# A minibinder series against a Pseudomonas MutT-type pyrophosphohydrolase

The target is a Pseudomonas protein annotated as 8-oxo-dGTP pyrophosphatase MutT and related house-cleaning NTP pyrophosphohydrolase.

Target sequence, possibly a single domain: MSVIAIVIDGRKIKPTALIQLHKALNQPLQTLKSLCNEGNPILEIEVFEEDLQERLKTIRSVLEIVSGEKIAAKFYEIPYGEKYVGNKNLDKWKVTADFVNSMLNAVDDEFERQSNT

Starting minibinder, 92 residues: GLYAYKLEQLRAEVRRSGVSSPDLERLLLQIREAVVQIGEAERRLERMERSGSYSPEAVERQRRHVGIAILDFRVLAVLLRRAIEELKAARQ

Predicted structure:
């Protein structure tokens, strides 16, 4: 069980990036600005739920925005039942954008294999 | 069960690899959690089927939940093997 958390690494975010994140996450602009200012995740999502494909799409959208706008961000894969806020083991859970992309690709590949059997 | 056995095979694979990192430790922990969740989901499905008091829709939702838990395990295993190969390559 994997919780993906994405934190913007900086307190300023370009208005263009903020608008894109607003649309991708369906979150108010002021909420996103507050999360960035507080150093809290703009996205914190459990991957392996029944609406898996929609969750993957959301994660991919945020990764594309972060990459395309060259936003410095931190990524975490947190064990199920834990959350970002108050977590004393965040250094252990830190991952790279490349790792998250690899996970998303592996989910698609394994989902196809499971569906074809 | 089957997935507890598969977890022990993955742990042996990590030991034989000769590499270690926080990434491998994290992935093995998550795989262990996935094994627990598969077992819990399978036992719940068995109880629902034995009971006969659940709708076909409820049983099918639980069957999908089991499938998702197994998918989680399979993905984590892929990521574990990739992490092993990356660490081996970094030693070169």
């Amino acid at each position: 069980m994997s919780v993906i958390a994405i934190v913007i690494d900086g307190r300023k975010i370009k208005p263009t990036a903020l608008i894109q994140l607003h649309k991708a996450l369906n979150q108010p602009l002021q909420t996103l600005k507050s999360l960035c200012n507080e150093g809290n995740p703009i996205l914190e999502i459990e991957v392996f739920e029944e609406d898996l494909q929609e969750r993957l799409k959301t994660i991919r959208s945020v990764l594309e925005i972060v990459s395309g706008e060259k936003i410095a961000a931190k990524f975490y894969e947190i064990p199920y039942g834990e959350k970002y806020v108050g977590n004393k083991n965040l250094d252990k859970w830190k991952v790279t954008a490349d790792f998250v992309n690899s996970m998303l690709n592996a989910v698609d590949d394994e989902f196809e294999r499971q569906s074809n059997t | 069960g089957l997935y507890a056995y598969k977890l022990e095979q993955l742990r042996a694979e990590v030991r034989r690899s000769g590499v270690s990192s926080p990434d491998l430790e994290r992935l093995l922990l998550q795989i262990r959690e996935a094994v627990v969740q598969i077992g819990e989901a399978e036992r719940r499905l068995e109880r629902m089927e034995r009971s006969g008091s659940y709708s076909p829709e409820a049983v099918e939702r639980q069957r999908r939940h089991v499938g998702i838990a197994i998918l989680d395990f399979r993905v984590l295993a892929v990521l574990l093997r990739r992490a092993i190969e990356e660490l081996k390559a970094a030693r070169q």

All structures and binding changes here come from a model's predictions for each variant, and none is measured.

## Mutant 1: L71F

Leu71, on binder helix 3, rests against target Phe48, Glu110 and Phe111. Relative to the parent, here the starting design, L71F is predicted to make the interaction weaker. The model cannot place the mutant reliably, so its contacts are unknown. A rigid ring may fit poorly beside the two target phenylalanines, and Leu71 stays.

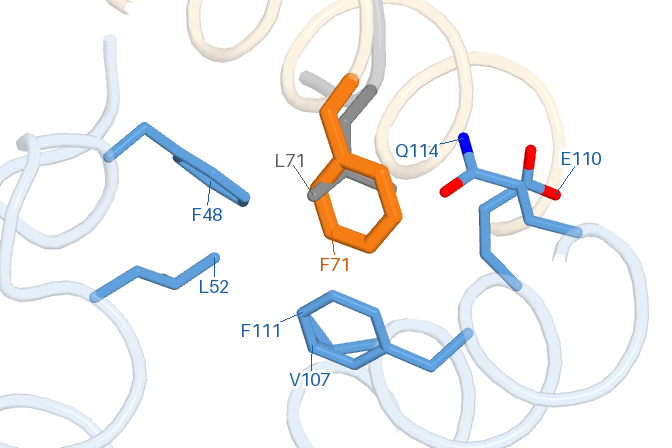
L71F beside target Phe48, Glu110 and Phe111, with the old side chain gray, the new one orange and target residues blue. The close-ups each come from a single predicted structure, whose polar contacts are dashed; the description keeps to bonds found in a majority of the models.

## Mutant 2: R74S

Binder Arg74, also on helix 3, touches target Glu110. If you make R74S, predicted binding stays put. Ser74 still reaches Glu110, which suggests that arginine's length and charge add little here. The parent is unchanged.

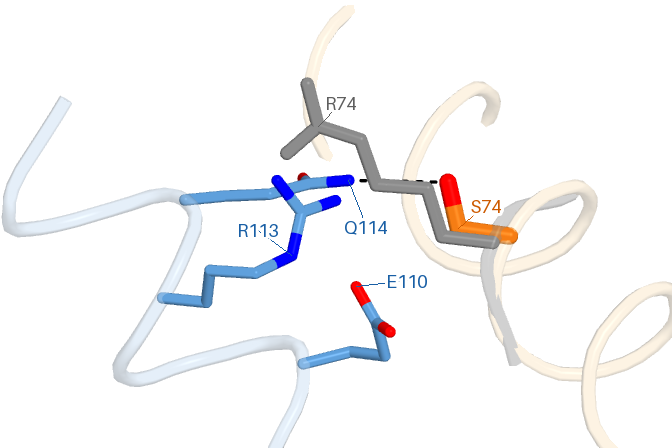
R74S with target Glu110, Arg113 and Gln114.

## Mutant 3: V75E

Val75, on binder helix 3, sits among target Phe48, Ala106, Val107 and Glu110. Per the model, V75E probably lowers affinity sharply. No dependable binding arrangement emerges. The likely cost is burying a carboxylate in a mostly nonpolar site next to an acidic residue. Val75 is kept.

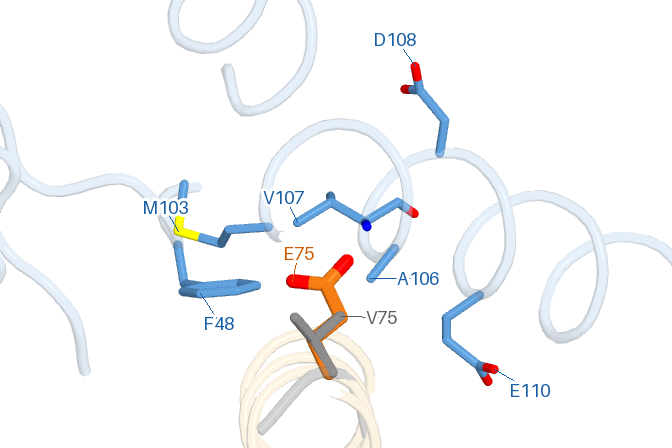
V75E overlaid on the parent's pose, with target Phe48, Ala106, Val107 and Glu110.

## Mutant 4: R26A

Arg26, on binder helix 2, forms a salt bridge with Glu77 on a target strand and lies against target Trp93. For R26A, the model expects binding to fall steeply. The mutant's placement is uncertain, but alanine presumably lacks both the charge for Glu77 and the reach for Trp93. Arg26 stays.

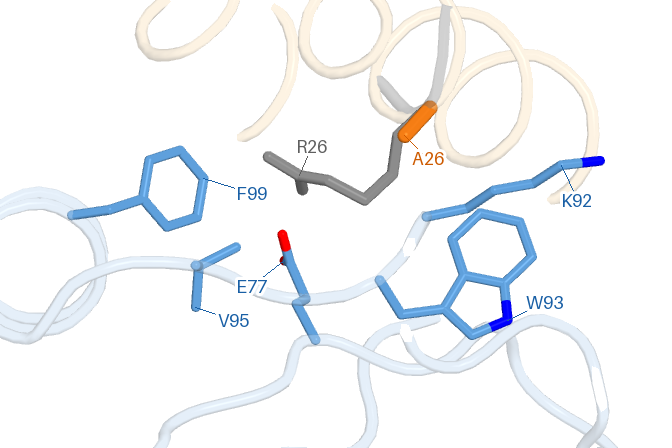
R26A overlaid on the parent's pose, with target Glu77 and Trp93.

## Mutant 5: L79F

Leu79, on binder helix 3, meets Phe99, Ser102 and Met103 on a target helix. Relative to the parent, L79F makes the modelled interaction weaker. There is no trustworthy structure to inspect, though the ring may be too bulky for this spot. The substitution is dropped.

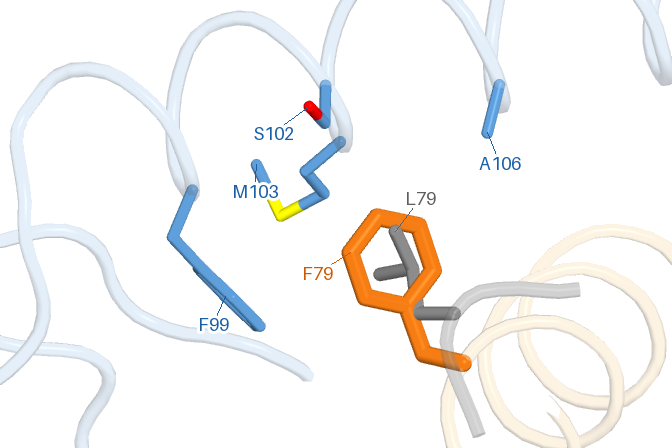
L79F with target Phe99, Ser102 and Met103.

## Mutant 6: L71H

Histidine replaces binder Leu71, the neighbor of target Phe48, Glu110 and Phe111. With L71H in the binder, predicted binding goes far down, and the complex is poorly defined. Both rings tried here lose ground, the polar one more so, suggesting that shape and hydrophobicity both matter. Leu71 remains.

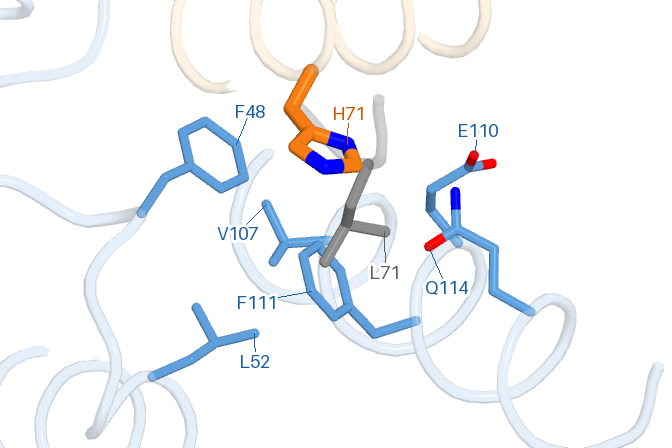
L71H with target Phe48, Glu110 and Phe111.

## Mutant 7: D72Q

Asp72, on binder helix 3, touches target Met1 and Phe48 and hydrogen-bonds to the Met1 backbone. Per the model, D72Q probably boosts affinity by a wide margin.

Gln72 keeps both neighbors but loses the hydrogen bond, and binder Arg74 now lies near the like-charged target Arg113. These contacts do not explain the gain. One possibility is that a neutral amide costs less to shield from water beside Phe48 than a carboxylate does. This mutant becomes the parent.

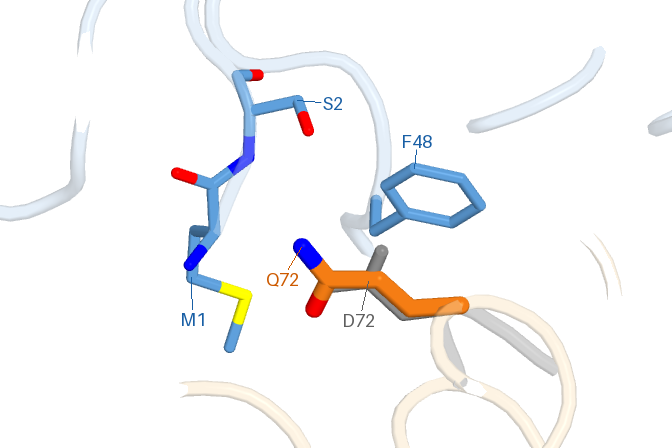
D72Q with target Met1, Ser2 and Phe48.

## Mutant 8: L29Y and L79Y

Binder Leu29, on helix 2, touches target Trp93, while binder Leu79 meets target Phe99, Ser102 and Met103. For L29Y with L79Y, the model expects binding to fall a long way. Neither tyrosine can be located with confidence. Crowding at position 79 would agree with L79F, but the two effects are not separated. Neither substitution is kept.

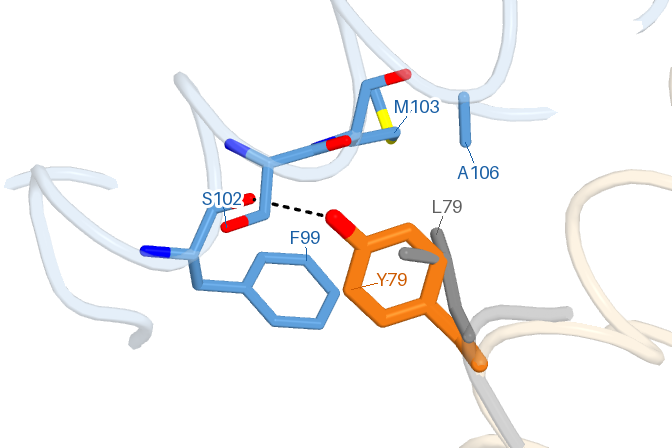
L79Y with target Phe99, Ser102 and Met103.

## Mutant 9: L29S and L76I

Binder Leu29 lies against target Trp93, and binder Leu76, on helix 3, only grazes target Ser2 and Glu77. Relative to the parent, L29S with L76I makes the predicted interaction neither stronger nor weaker. Neither new residue holds a consistent target contact, so the Leu29 contact appears dispensable. The parent keeps both leucines.

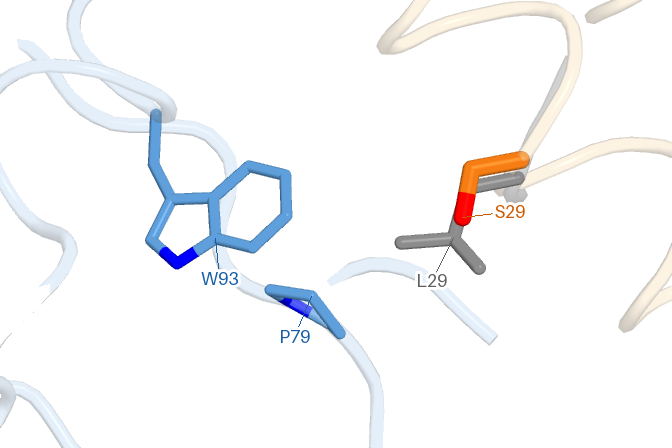
L29S with target Pro79 and Trp93.

## Mutant 10: Q72H

Binder Gln72 contacts target Met1 and Phe48. If you make Q72H, computed binding stays about level. His72 retains both contacts and adds a hydrogen bond to target Ser2. Histidine is mostly neutral, so the result fits the idea that shedding aspartate's charge matters more than any particular hydrogen bond. Gln72 carries on.

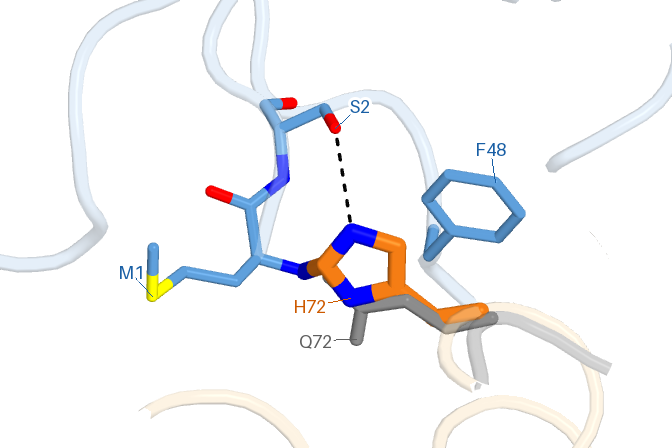
Q72H with target Met1, Ser2 and Phe48.

## Mutant 11: R26I

Binder Arg26 pairs with target Glu77 and leans on target Trp93. Per the model, R26I probably lowers affinity greatly. Ile26 still touches Trp93, but the salt bridge is gone. Together with R26A, this points to the charge pair as arginine's main contribution. The parent stands.

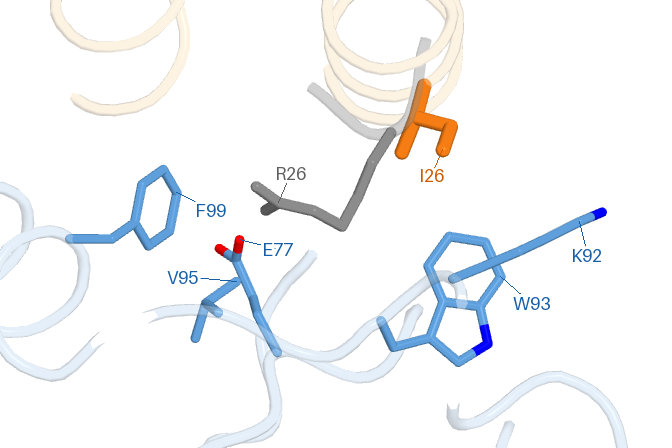
R26I with target Glu77 and Trp93.

## Mutant 12: R26I and I68K

Binder Arg26 engages target Glu77 and Trp93, while Ile68, on binder helix 3, touches target loop residues Phe48 and Glu50. For R26I with I68K, the model expects binding to fall heavily, and it settles on no clear arrangement. R26I alone causes a large predicted loss, so little can be inferred about Lys68 except that it offers no rescue. Both are dropped.

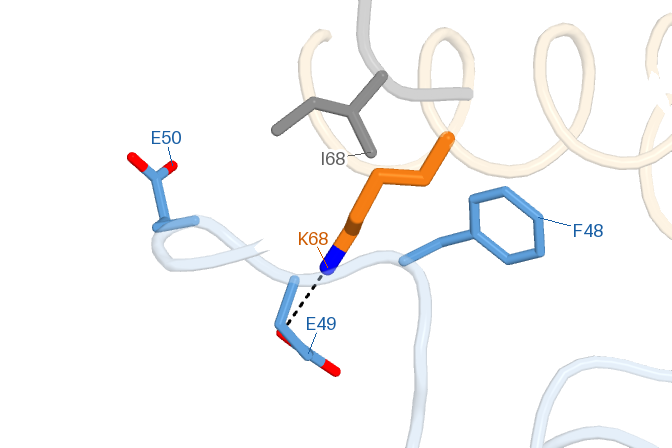
I68K with target Phe48, Glu49 and Glu50.

## Mutant 13: R82E

In the parent, Arg82 on binder helix 3 only brushes target Ser102. R82E leaves the modelled interaction neither stronger nor weaker. Glu82 has the same marginal contact, and tolerance of a charge reversal suggests a peripheral position. Arg82 is retained.

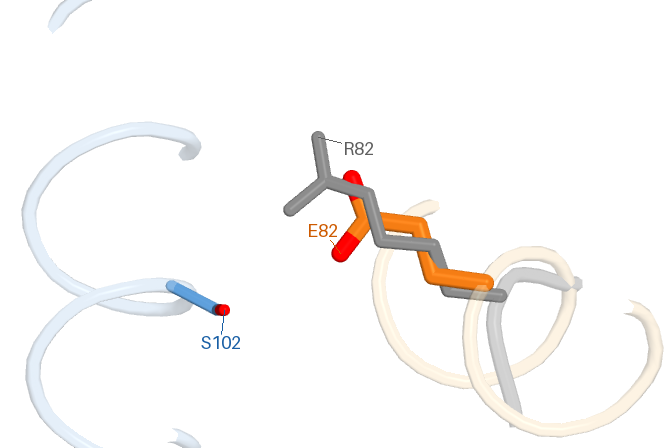
R82E with target Ser102.

## Mutant 14: V75Q

Binder Val75 nestles against target Phe48, Ala106 and Val107. If you make V75Q, predicted binding goes down sharply. The new contacts cannot be assigned. Since glutamine is neutral, charge is probably not the whole explanation for V75E, and polarity or length could hurt both. Val75 stays.

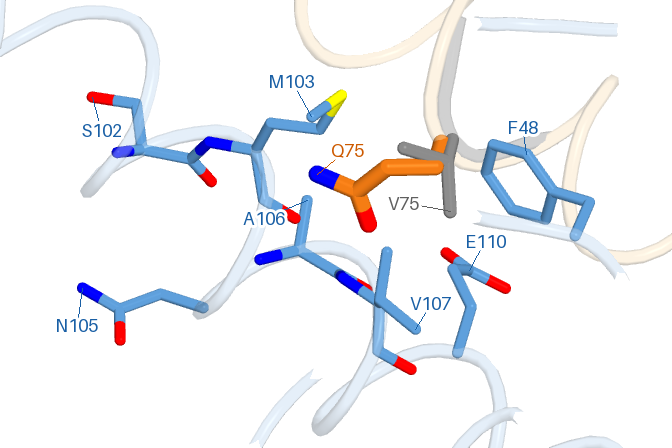
V75Q overlaid on the parent's pose, with target Phe48, Ala106 and Val107.

## Mutant 15: V75L

Leucine replaces binder Val75 against the same target patch of Phe48, Ala106 and Val107. Per the model, V75L probably lowers affinity severely, again without a reliable structure. Every replacement tried is longer than valine, so a tight limit on space is the simplest reading. The parent is unchanged.

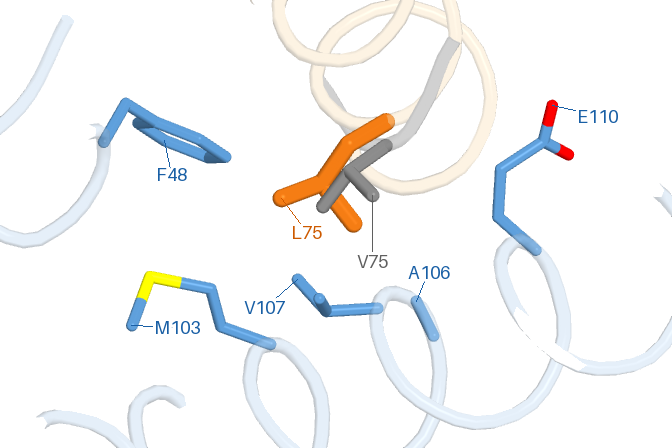
V75L with target Phe48, Ala106 and Val107.

## Mutant 16: Q30R

Gln30, on binder helix 2, touches target Glu77. For Q30R, the model expects binding to rise.

Arg30 forms a salt bridge with Glu77, hydrogen-bonds to its backbone and reaches target Pro79 and Trp93. Elsewhere, binder Gln37 gains a hydrogen bond to the target Met1 backbone, and binder Leu71 loses contact with target Phe111. Either charge pairing or broader surface coverage could account for the improvement. This mutant becomes the parent.

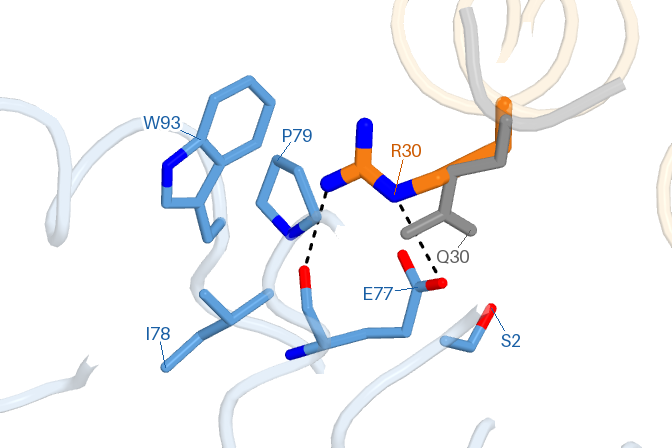
Q30R with target Glu77, Pro79 and Trp93.

## Mutant 17: R30V and I68R

Binder Arg30 bonds to target Glu77 and touches target Pro79 and Trp93, while binder Ile68 lies along target Phe48, Glu49 and Glu50. Relative to the parent, R30V with I68R makes the predicted interaction stronger.

Val30 gives up the salt bridge and hydrogen bond but keeps the same neighbors. Arg68 preserves the loop contacts and adds a hydrogen bond to the Phe48 backbone. Binder Arg26 now reaches target Val95, and binder Glu33 and Gln37 meet target Tyr80, while binder Arg61 loses its contact and salt bridge with target Glu50.

Arginine plausibly suits the acidic loop, and covering Pro79 and Trp93 may matter more than charge at position 30. Neither substitution is tested alone, so the credit belongs to the pair. Both are carried forward.

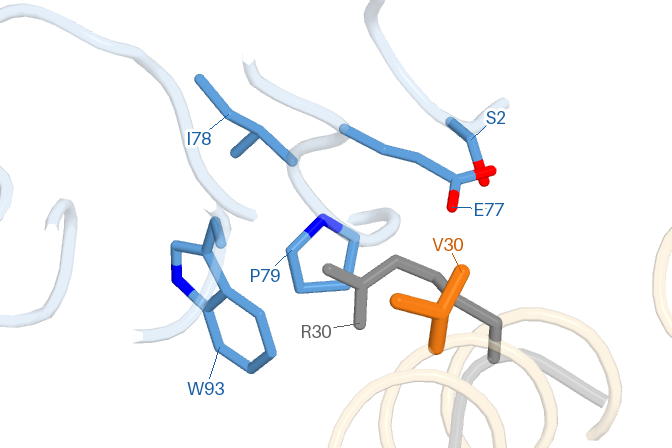
R30V with target Glu77, Pro79 and Trp93.

## Mutant 18: L79I and R82H

Binder Leu79 contacts target Phe99, Ser102 and Met103, and binder Arg82 skims target Ser102, Ala106 and Asp109. If you make L79I and R82H together, predicted binding goes far down.

Ile79 keeps Phe99 and Met103 but loses Ser102, and His82 has no persistent partner. These modest changes hardly explain so large a drop. The tolerance of R82E casts suspicion on isoleucine's different branching, although L79I is not isolated. Neither substitution is kept.

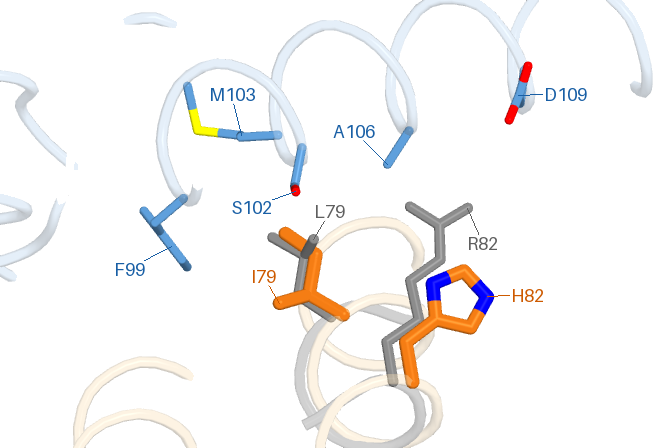
L79I and R82H with target Phe99, Ser102, Met103, Ala106 and Asp109.

## The final design: Q30V, I68R and D72Q

Mutant 17 ranks highest in the series, with a confidently modelled interface and predicted binding far better than that of the start.

Final sequence: GLYAYKLEQLRAEVRRSGVSSPDLERLLLVIREAVVQIGEAERRLERMERSGSYSPEAVERQRRHVGRAILQFRVLAVLLRRAIEELKAARQ

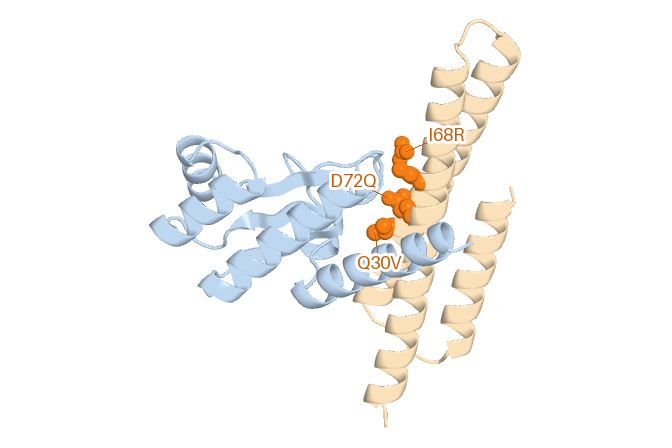
The whole final complex, with the target pale blue, the binder pale orange and the side chains that differ from the start as orange spheres.

## What this target wants from a binder

The predictions favor closely fitted aliphatic side chains on binder helix 3: Leu71 against target Phe48 and Glu110, Val75 against target Phe48, Ala106 and Val107, and Leu79 against target Phe99, Ser102 and Met103. They disfavor rings at positions 71 and 79 and longer side chains at 75, even a nonpolar one. Binder position 72, beside target Met1 and Phe48, does much better with glutamine or histidine than with aspartate.

On binder helix 2, the predictions favor Arg26 paired with target Glu77, and neither alanine nor isoleucine can stand in for it. At binder position 30, they favor reaching target Pro79 and Trp93. Arginine does this, as does valine in the top-ranked combination, where binder Arg68 lies along the target's acidic loop.

Binder positions 29, 74, 76 and 82 look more permissive, as each accepts a substitution with little predicted effect. They are the likelier places to vary while Arg26, Leu71, Val75, Leu79 and a neutral residue at 72 stay in place.